# Editing a helical minibinder against a Nocardia anti-sigma factor

The starting design is a 63-residue minibinder whose first and third helices lie against a mostly helical patch of an anti-sigma factor from Nocardia. Every structure and binding effect described here is inferred by computation, and none has been observed.

Target (possibly one domain of the protein): MVDNTRRSPRRGGAGRGRLRSVGPVGGNGAEHDSTAEFPAGGSEDAEEGGPAYLGEFRVRVPAVVSQLAMLRAVAETVLLTADFTLDVVTDVRVALDEVATALMLAADPGRELECELRYDARGAEVRVSLVSRTEDALEDDSFGRHIVAALTDWMEASCEPYDEGLGGYPVTVRFGRQRDVDEF

Starting binder: QRRRSRRERLIEVFARFLERWRERHGDDDPRTRRLYAILDRAEYAGNDELYNVYLAVRRIVRR

Folding the sequences together gives this model.
Amino acid sequence: MVDNTRRSPRRGGAGRGRLRSVGPVGGNGAEHDSTAEFPAGGSEDAEEGGPAYLGEFRVRVPAVVSQLAMLRAVAETVLLTADFTLDVVTDVRVALDEVATALMLAADPGRELECELRYDARGAEVRVSLVSRTEDALEDDSFGRHIVAALTDWMEASCEPYDEGLGGYPVTVRFGRQRDVDEF
Amino acid sequence: QRRRSRRERLIEVFARFLERWRERHGDDDPRTRRLYAILDRAEYAGNDELYNVYLAVRRIVRR
């Protein structure tokens, strides 16, 4: 079950329900291939059978703040493709930016940051990890920590003891955010 | 009982942070005045503008 998240079935694909508007309209249709329709896998399947809103994505980047633009773009693209609302995507992106910035600033040169997104019909979970020089890369009472708590449904941060093999503290921050309710 | 939106909670975080900032740095600090001006706009900002408010605050507090 490792790779069914690559696809985002944006009903695009081509489809073409368009008619040849040959007669009635003085030939003005704005777009004539009004997209042949591909039934995007059919009906109730939007929630089952490998839907675009279910998946997992993982990325590893050098732990330097210049890579934040890449992380933001990946998270935004993945979540939009998974049909999250713009409000949720923005909140998760901001939370990720705060967490990733804090962890990157706590890393020695040469470290990498790993970011994993998991998402399903209920929401998204983000996990960010790296090896930190310090035990508290995201301070308990920092502005960033409060921002993340306000924008997500939950967050957890953990720091393992100093690991001599790695030369630092393995740190993981996780947070989750539910999808918005459709009706309102 | 209505749930508060995440954006309403964010504005509250900004307001509480500004109060603690003012206690630490005082009203005479130019950054304190800038933060007040930024957050005044946040209460009237739409969703898209709220992200820009956050970025402006972050720039001040991290530098």

Helix 1 runs along the target's F143 to L151, with the binder's R6 near target D91 at one end and its R20 paired with target D141 at the other. Helix 3 meets target V94, F143 and I147 and forms salt bridges to target D97 and E98. Each round edits the parent, meaning the best design so far. Residues belong to the binder unless assigned to the target.

## Round 1: R16->L

Problem: What does R16->L, in helix 1, do to the starting design?

Solution: The modelled interface improves greatly, and this becomes the parent. R16 has no steady contact, and leucine only grazes target H146. Nearby, V13 gains target F143, and F17 gains target S142 and H146. F14, Y51 and R62 lose their packing against target I147, T90 and T101, respectively. Leucine favors helices and removes a charge, so it may help its neighbors settle against the target.

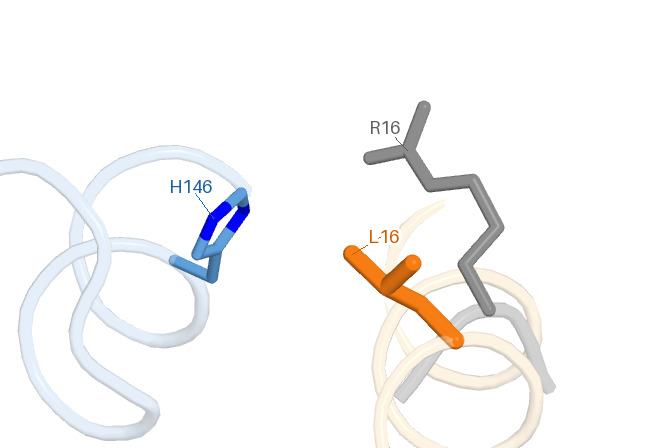
R16->L beside target H146, with the old side chain gray, the new one orange and target residues blue. Only one of the repeated predictions is pictured each time, with dashes for its possible hydrogen bonds; the description keeps to bonds found in a majority of the models.

## Round 2: F17->M

Problem: How does the flexible side chain of F17->M fare in helix 1?

Solution: The calculation disfavors it, and the parent stays. Phenylalanine lies against target S142, F143 and H146, while methionine keeps only F143 and H146. The pose shifts, with L16 settling onto target H146 and F14 leaving target F143. That rearrangement may be what costs the design.

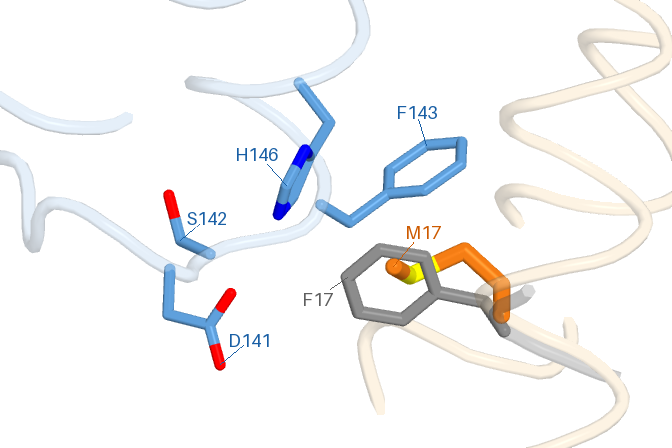
F17->M with target D141, S142, F143 and H146.

## Round 3: F17->I

Problem: What about the branched side chain of F17->I?

Solution: It is predicted to be strongly deleterious and is dropped. Isoleucine touches only target F143. L16 gains target H146, but V13 and F14 both lose target F143, and R20 loses its hydrogen bond to the backbone of target D141. Branching close to the backbone may disturb how this stretch of helix sits.

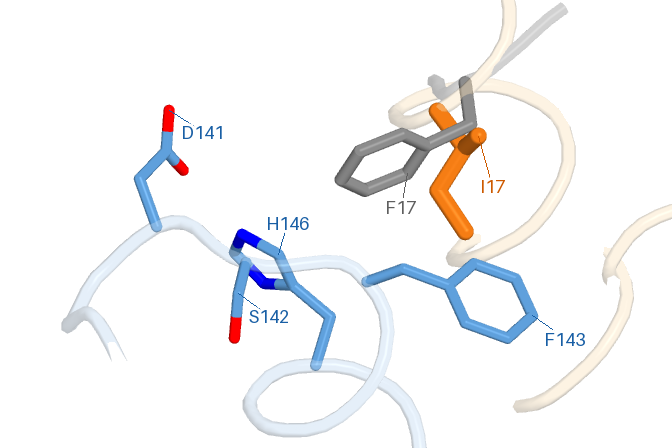
F17->I with target D141, S142, F143 and H146.

## Round 4: F17->Y + Y51->F

Problem: F17->Y + Y51->F adds a hydroxyl in helix 1 and removes one in helix 3. What follows?

Solution: The modelled interface deteriorates sharply, so neither edit is kept. Y17 hydrogen-bonds to target H146 and the backbone of target D141 to F143. F51 gives up tyrosine's hydrogen bond to target R93 and rests against target R72, V94 and D97. The pose moves, and R58 gains a salt bridge to target E98. New polar contacts are evidently no guarantee of improvement, though neither edit can be blamed alone.

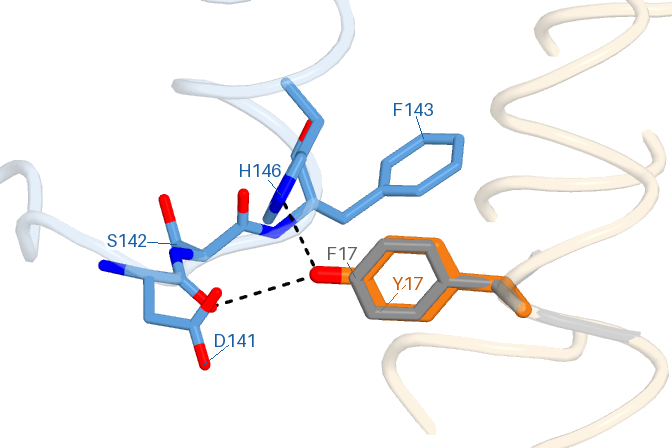
F17->Y with target D141, S142, F143 and H146, the old binder laid onto the new pose.

## Round 5: S5->T

Problem: Does S5->T, in the N-terminal loop, matter?

Solution: It is predicted to be neutral, and the parent is retained. Neither side chain holds a steady contact with the target, so the extra methyl group probably has little to act on.

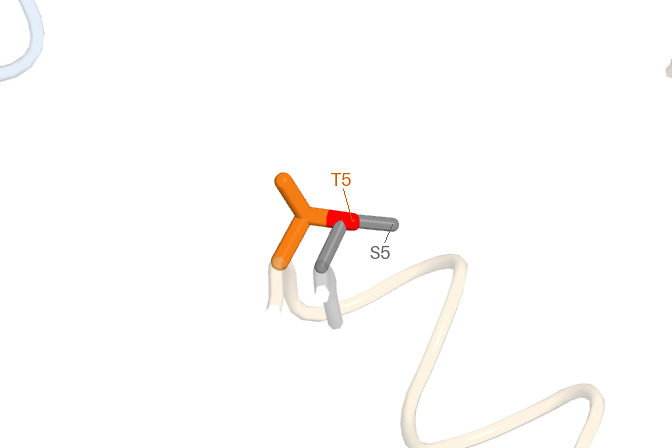
S5->T, with no target residue close enough to draw.

## Round 6: R6->Y + R9->I

Problem: What happens when R6->Y + R9->I removes charge from helix 1?

Solution: The pair is expected to hurt badly and is discarded. In the parent, R6 forms a salt bridge with target D91 and leans on target L151, despite the like charge of target R177 nearby. R9 lies on target A150 and hydrogen-bonds to its backbone. The variant has no reliable placement. Losing these polar anchors is a plausible cause, but their shares cannot be separated.

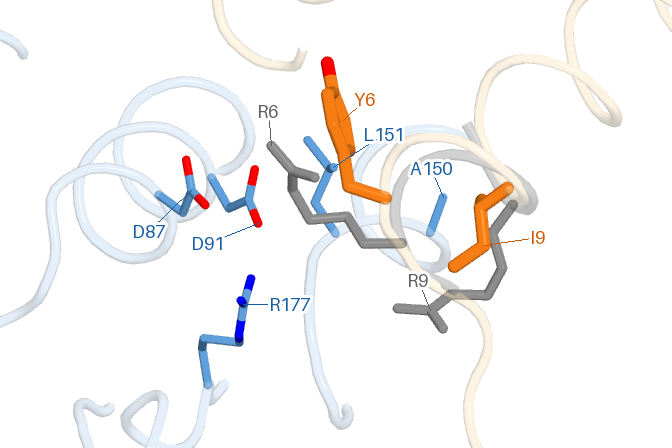
R6->Y + R9->I laid onto the earlier pose, with target D87, D91, A150, L151 and R177.

## Round 7: Y54->W

Problem: How does helix 3 take the larger ring of Y54->W?

Solution: The calculation strongly disfavors it, leaving the parent in place. Y54 nestles among target V94, E98, F143 and I147 and hydrogen-bonds to that glutamate. With tryptophan, the binder cannot be placed with confidence. The site probably suits both tyrosine's shape and the position of its hydroxyl.

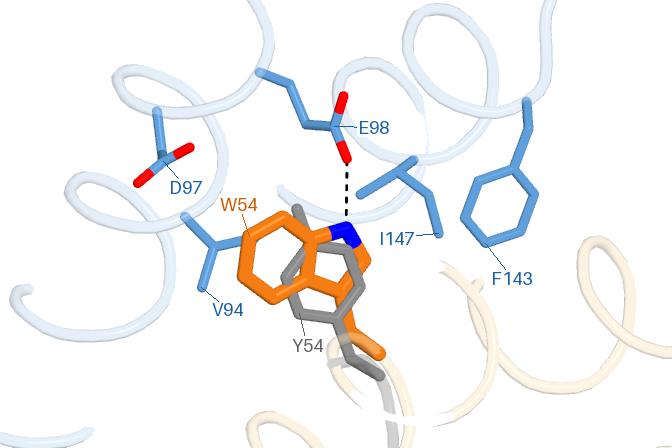
Y54->W with target V94, D97, E98, F143 and I147.

## Round 8: L10->A

Problem: What is the effect of shortening a helix 1 side chain with L10->A?

Solution: A large deterioration is predicted, and the edit is set aside. L10 rests on target L151, whereas the alanine variant yields no dependable binding arrangement. A methyl group is presumably too short to preserve this hydrophobic contact.

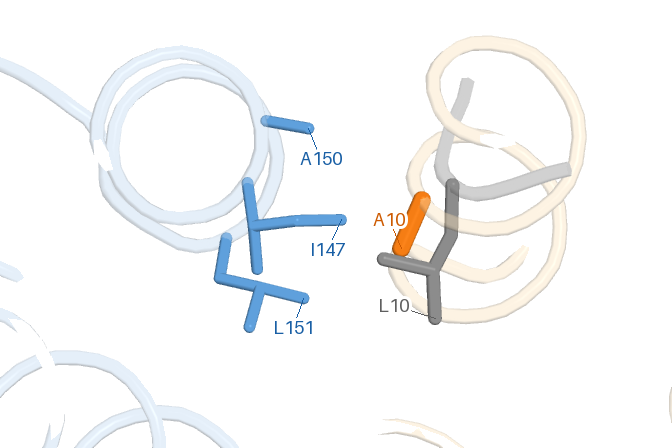
L10->A with target I147, A150 and L151.

## Round 9: R20->K

Problem: R20->K exchanges one basic residue for another in helix 1. How does it compare?

Solution: The modelled interface is essentially as good as before, and the parent stands. Lysine keeps the salt bridge to target D141 but lacks arginine's hydrogen bond to that residue's backbone. The charge pairing appears to be enough here.

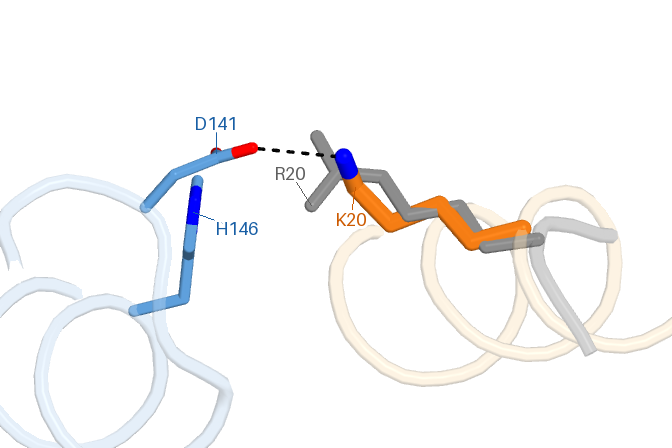
R20->K with target D141 and H146.

## Round 10: Y54->N

Problem: What does the small, polar side chain of Y54->N do?

Solution: This edit is predicted to be highly deleterious and is not kept. No trustworthy pose emerges. Asparagine can form hydrogen bonds, but it probably cannot cover target V94, F143 and I147 or reach target E98 as tyrosine does. With both larger and smaller replacements disfavored, the fit looks specific.

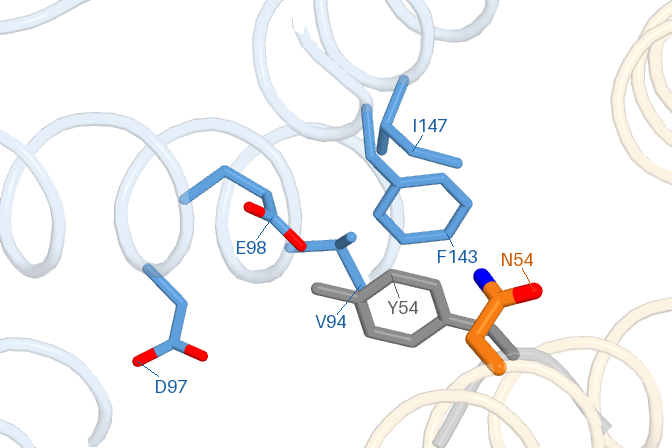
Y54->N laid onto the earlier pose, with target V94, D97, E98, F143 and I147.

## Round 11: R58->I

Problem: How does the hydrophobic swap R58->I fare in helix 3?

Solution: It is expected to hurt severely, so the parent continues. R58 both pairs with target D97 and lies against target F143, and the model cannot settle on a position for the isoleucine variant. Arginine's long chain and charged tip seem to suit this boundary between nonpolar and acidic surface.

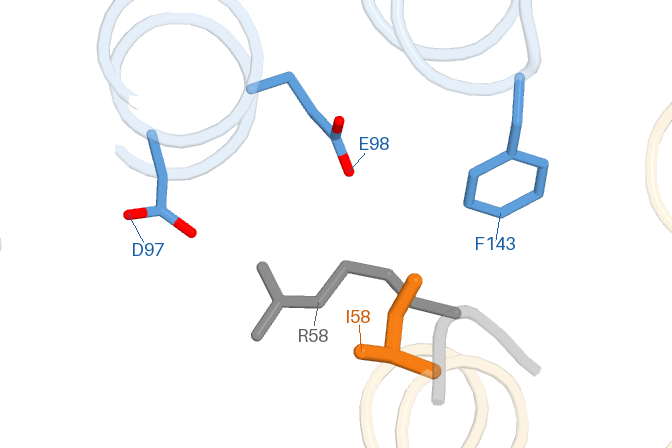
R58->I laid onto the earlier pose, with target D97, E98 and F143.

## Round 12: Y51->A + R58->N

Problem: What results from shortening both helix 3 side chains in Y51->A + R58->N?

Solution: The combination is heavily disfavored by the calculation and goes no further. Its docking is uncertain. Alanine cannot make Y51's hydrogen bond to target R93 and offers less to target V94, while asparagine cannot form a salt bridge with target D97. The result fits a need for arginine at 58 but does not isolate either position.

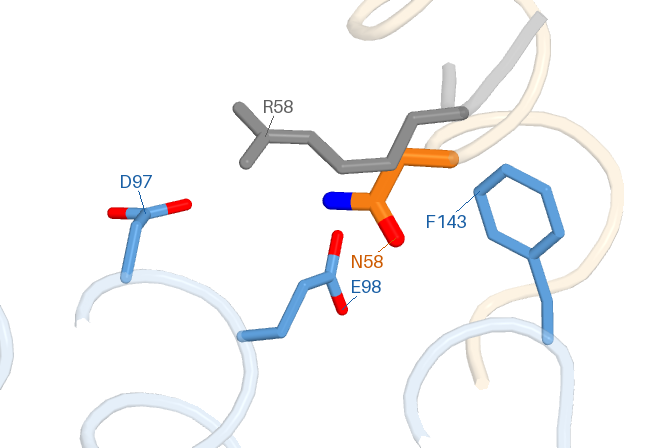
R58->N with target D97, E98 and F143.

## Round 13: R4->P + Y44->Q

Problem: R4->P + Y44->Q alters the N-terminal loop and helix 2. What is the outcome?

Solution: The pair is predicted to be beneficial, and both edits enter the new parent. Neither position touches the target steadily, before or after, and F14 loses its contact with target F143. The contacts do not explain the gain, and neither edit can take the credit alone.

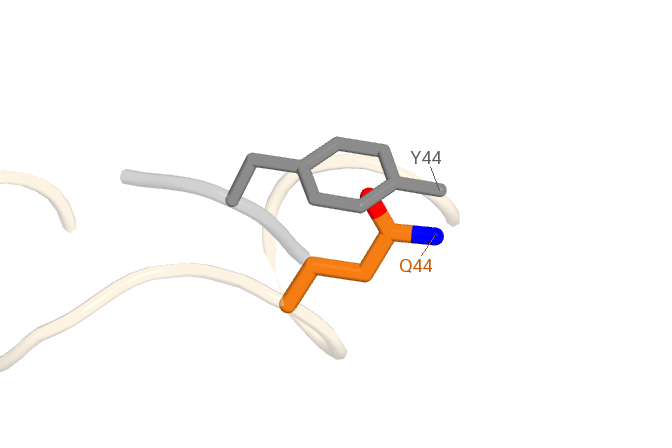
Y44->Q, with no target residue close enough to draw.

## Round 14: F17->A

Problem: What happens when F17->A trims a helix 1 ring to a methyl group?

Solution: The modelled interface improves, and alanine is carried forward. A17 still touches target F143, although the contacts with target S142 and H146 are gone. The ring is therefore dispensable in this parent. Small, helix-favoring alanine may let the helix sit comfortably where methionine and isoleucine do not, but those were tried in an earlier parent, and size alone does not explain the series.

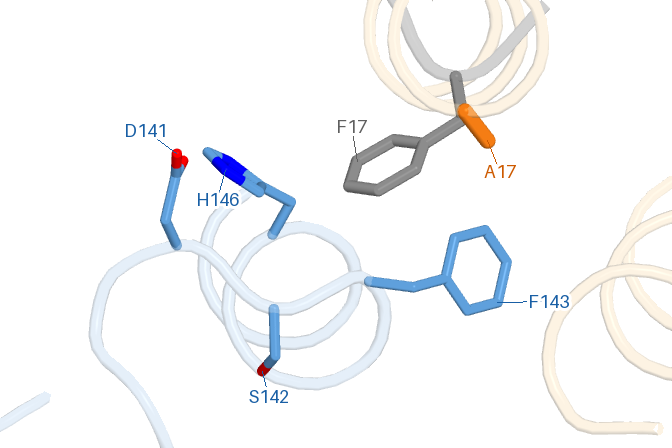
F17->A with target D141, S142, F143 and H146.

## Round 15: I60->V

Problem: Does removing a single carbon from helix 3 with I60->V make a difference?

Solution: The predicted effect is large and deleterious, so isoleucine stays. Neither residue has a steady target contact, leaving the interface with no direct explanation. I60 may support the binder's own fold.

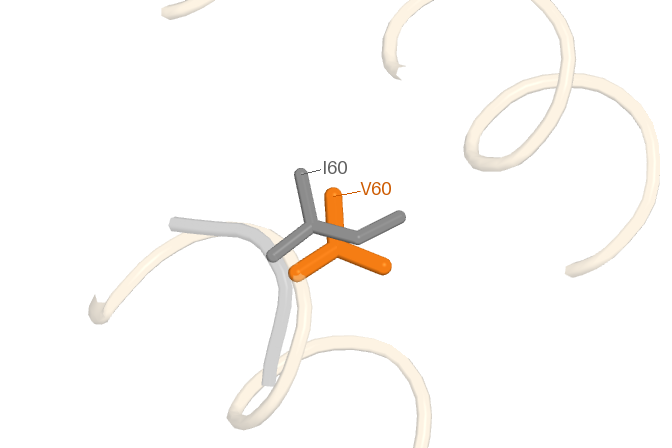
I60->V, with no target residue close enough to draw.

## Round 16: R6->E + R58->E

Problem: How do the charge reversals R6->E + R58->E affect the design?

Solution: The modelled interface deteriorates drastically, and both are rejected. The parent's R6 and R58 form salt bridges with target D91 and D97, respectively, while the variant finds no convincing binding position. Glutamates would probably repel those aspartates, although the harm cannot be divided between the edits.

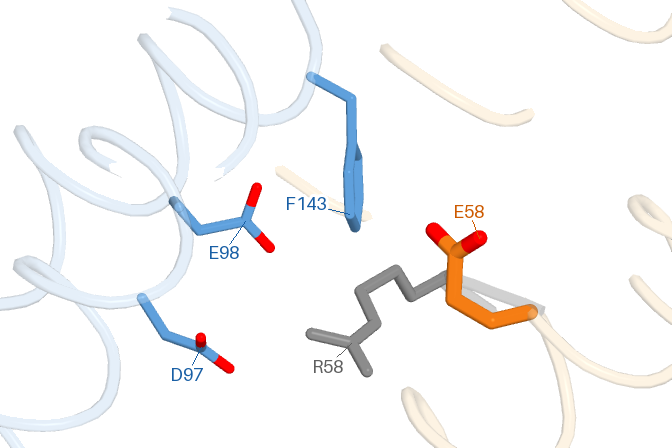
R58->E laid onto the earlier pose, with target D97, E98 and F143.

## Round 17: R3->L

Problem: What does R3->L do in the N-terminal loop?

Solution: It is expected to hurt, and the parent is unchanged. R3 forms a salt bridge with target D153 and a hydrogen bond to the backbone of target T152. Leucine makes no lasting contact, and the pose shifts, suggesting that arginine tethers this end of the binder.

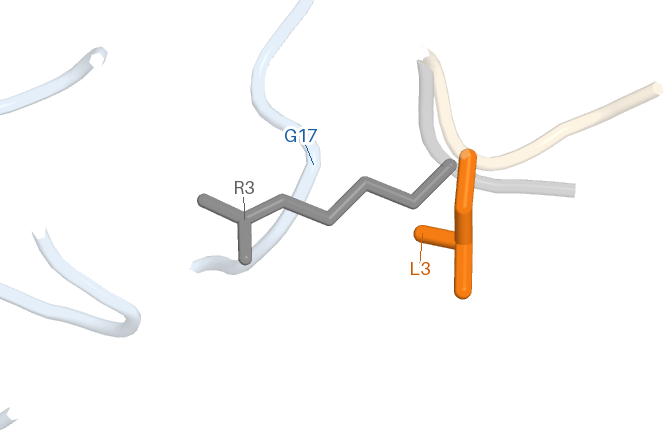
R3->L with target G17, the old binder laid onto the new pose.

## The resulting design

The best design comes from round 14 and carries R4->P + R16->L + F17->A + Y44->Q. The calculation strongly favors it over the start and models its interface with confidence.

Final binder: QRRPSRRERLIEVFALALERWRERHGDDDPRTRRLYAILDRAEQAGNDELYNVYLAVRRIVRR

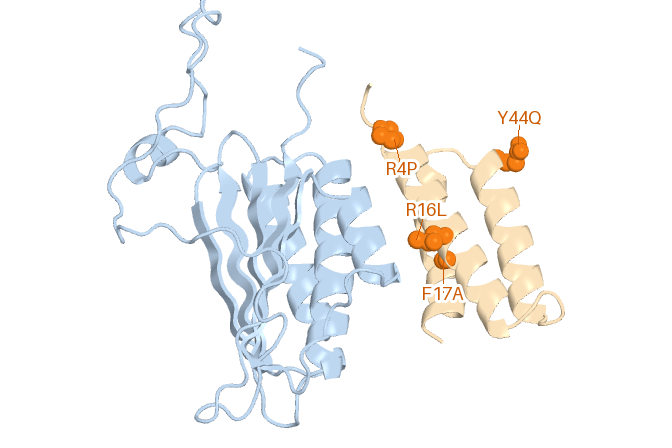
The final complex, with the target pale blue, the binder pale orange and side chains that differ from the start as orange spheres.

## What this target wants from a binder

The predictions favor a hydrophobic center over target V94, F143, H146, I147 and L151. They support tyrosine at binder position 54, leucine at 10 and 16, and alanine at 17. V13, V57 and V61 also meet target F143, though they are untested.

Around that center, the predictions favor positive side chains facing the target's acids: R3 at D153, R58 at D97, and arginine or lysine at 20 beside D141. The binder's R6, R9 and Y51 make polar contacts that look worth keeping, but they are edited only in pairs. Its R62, which bridges to target E98, is untested.

The calculations argue against resizing Y54, trimming L10, placing methionine or isoleucine at 17, and removing or reversing the charges at 3 and 58. Away from the interface, they favor keeping I60 and retaining P4 and Q44 together.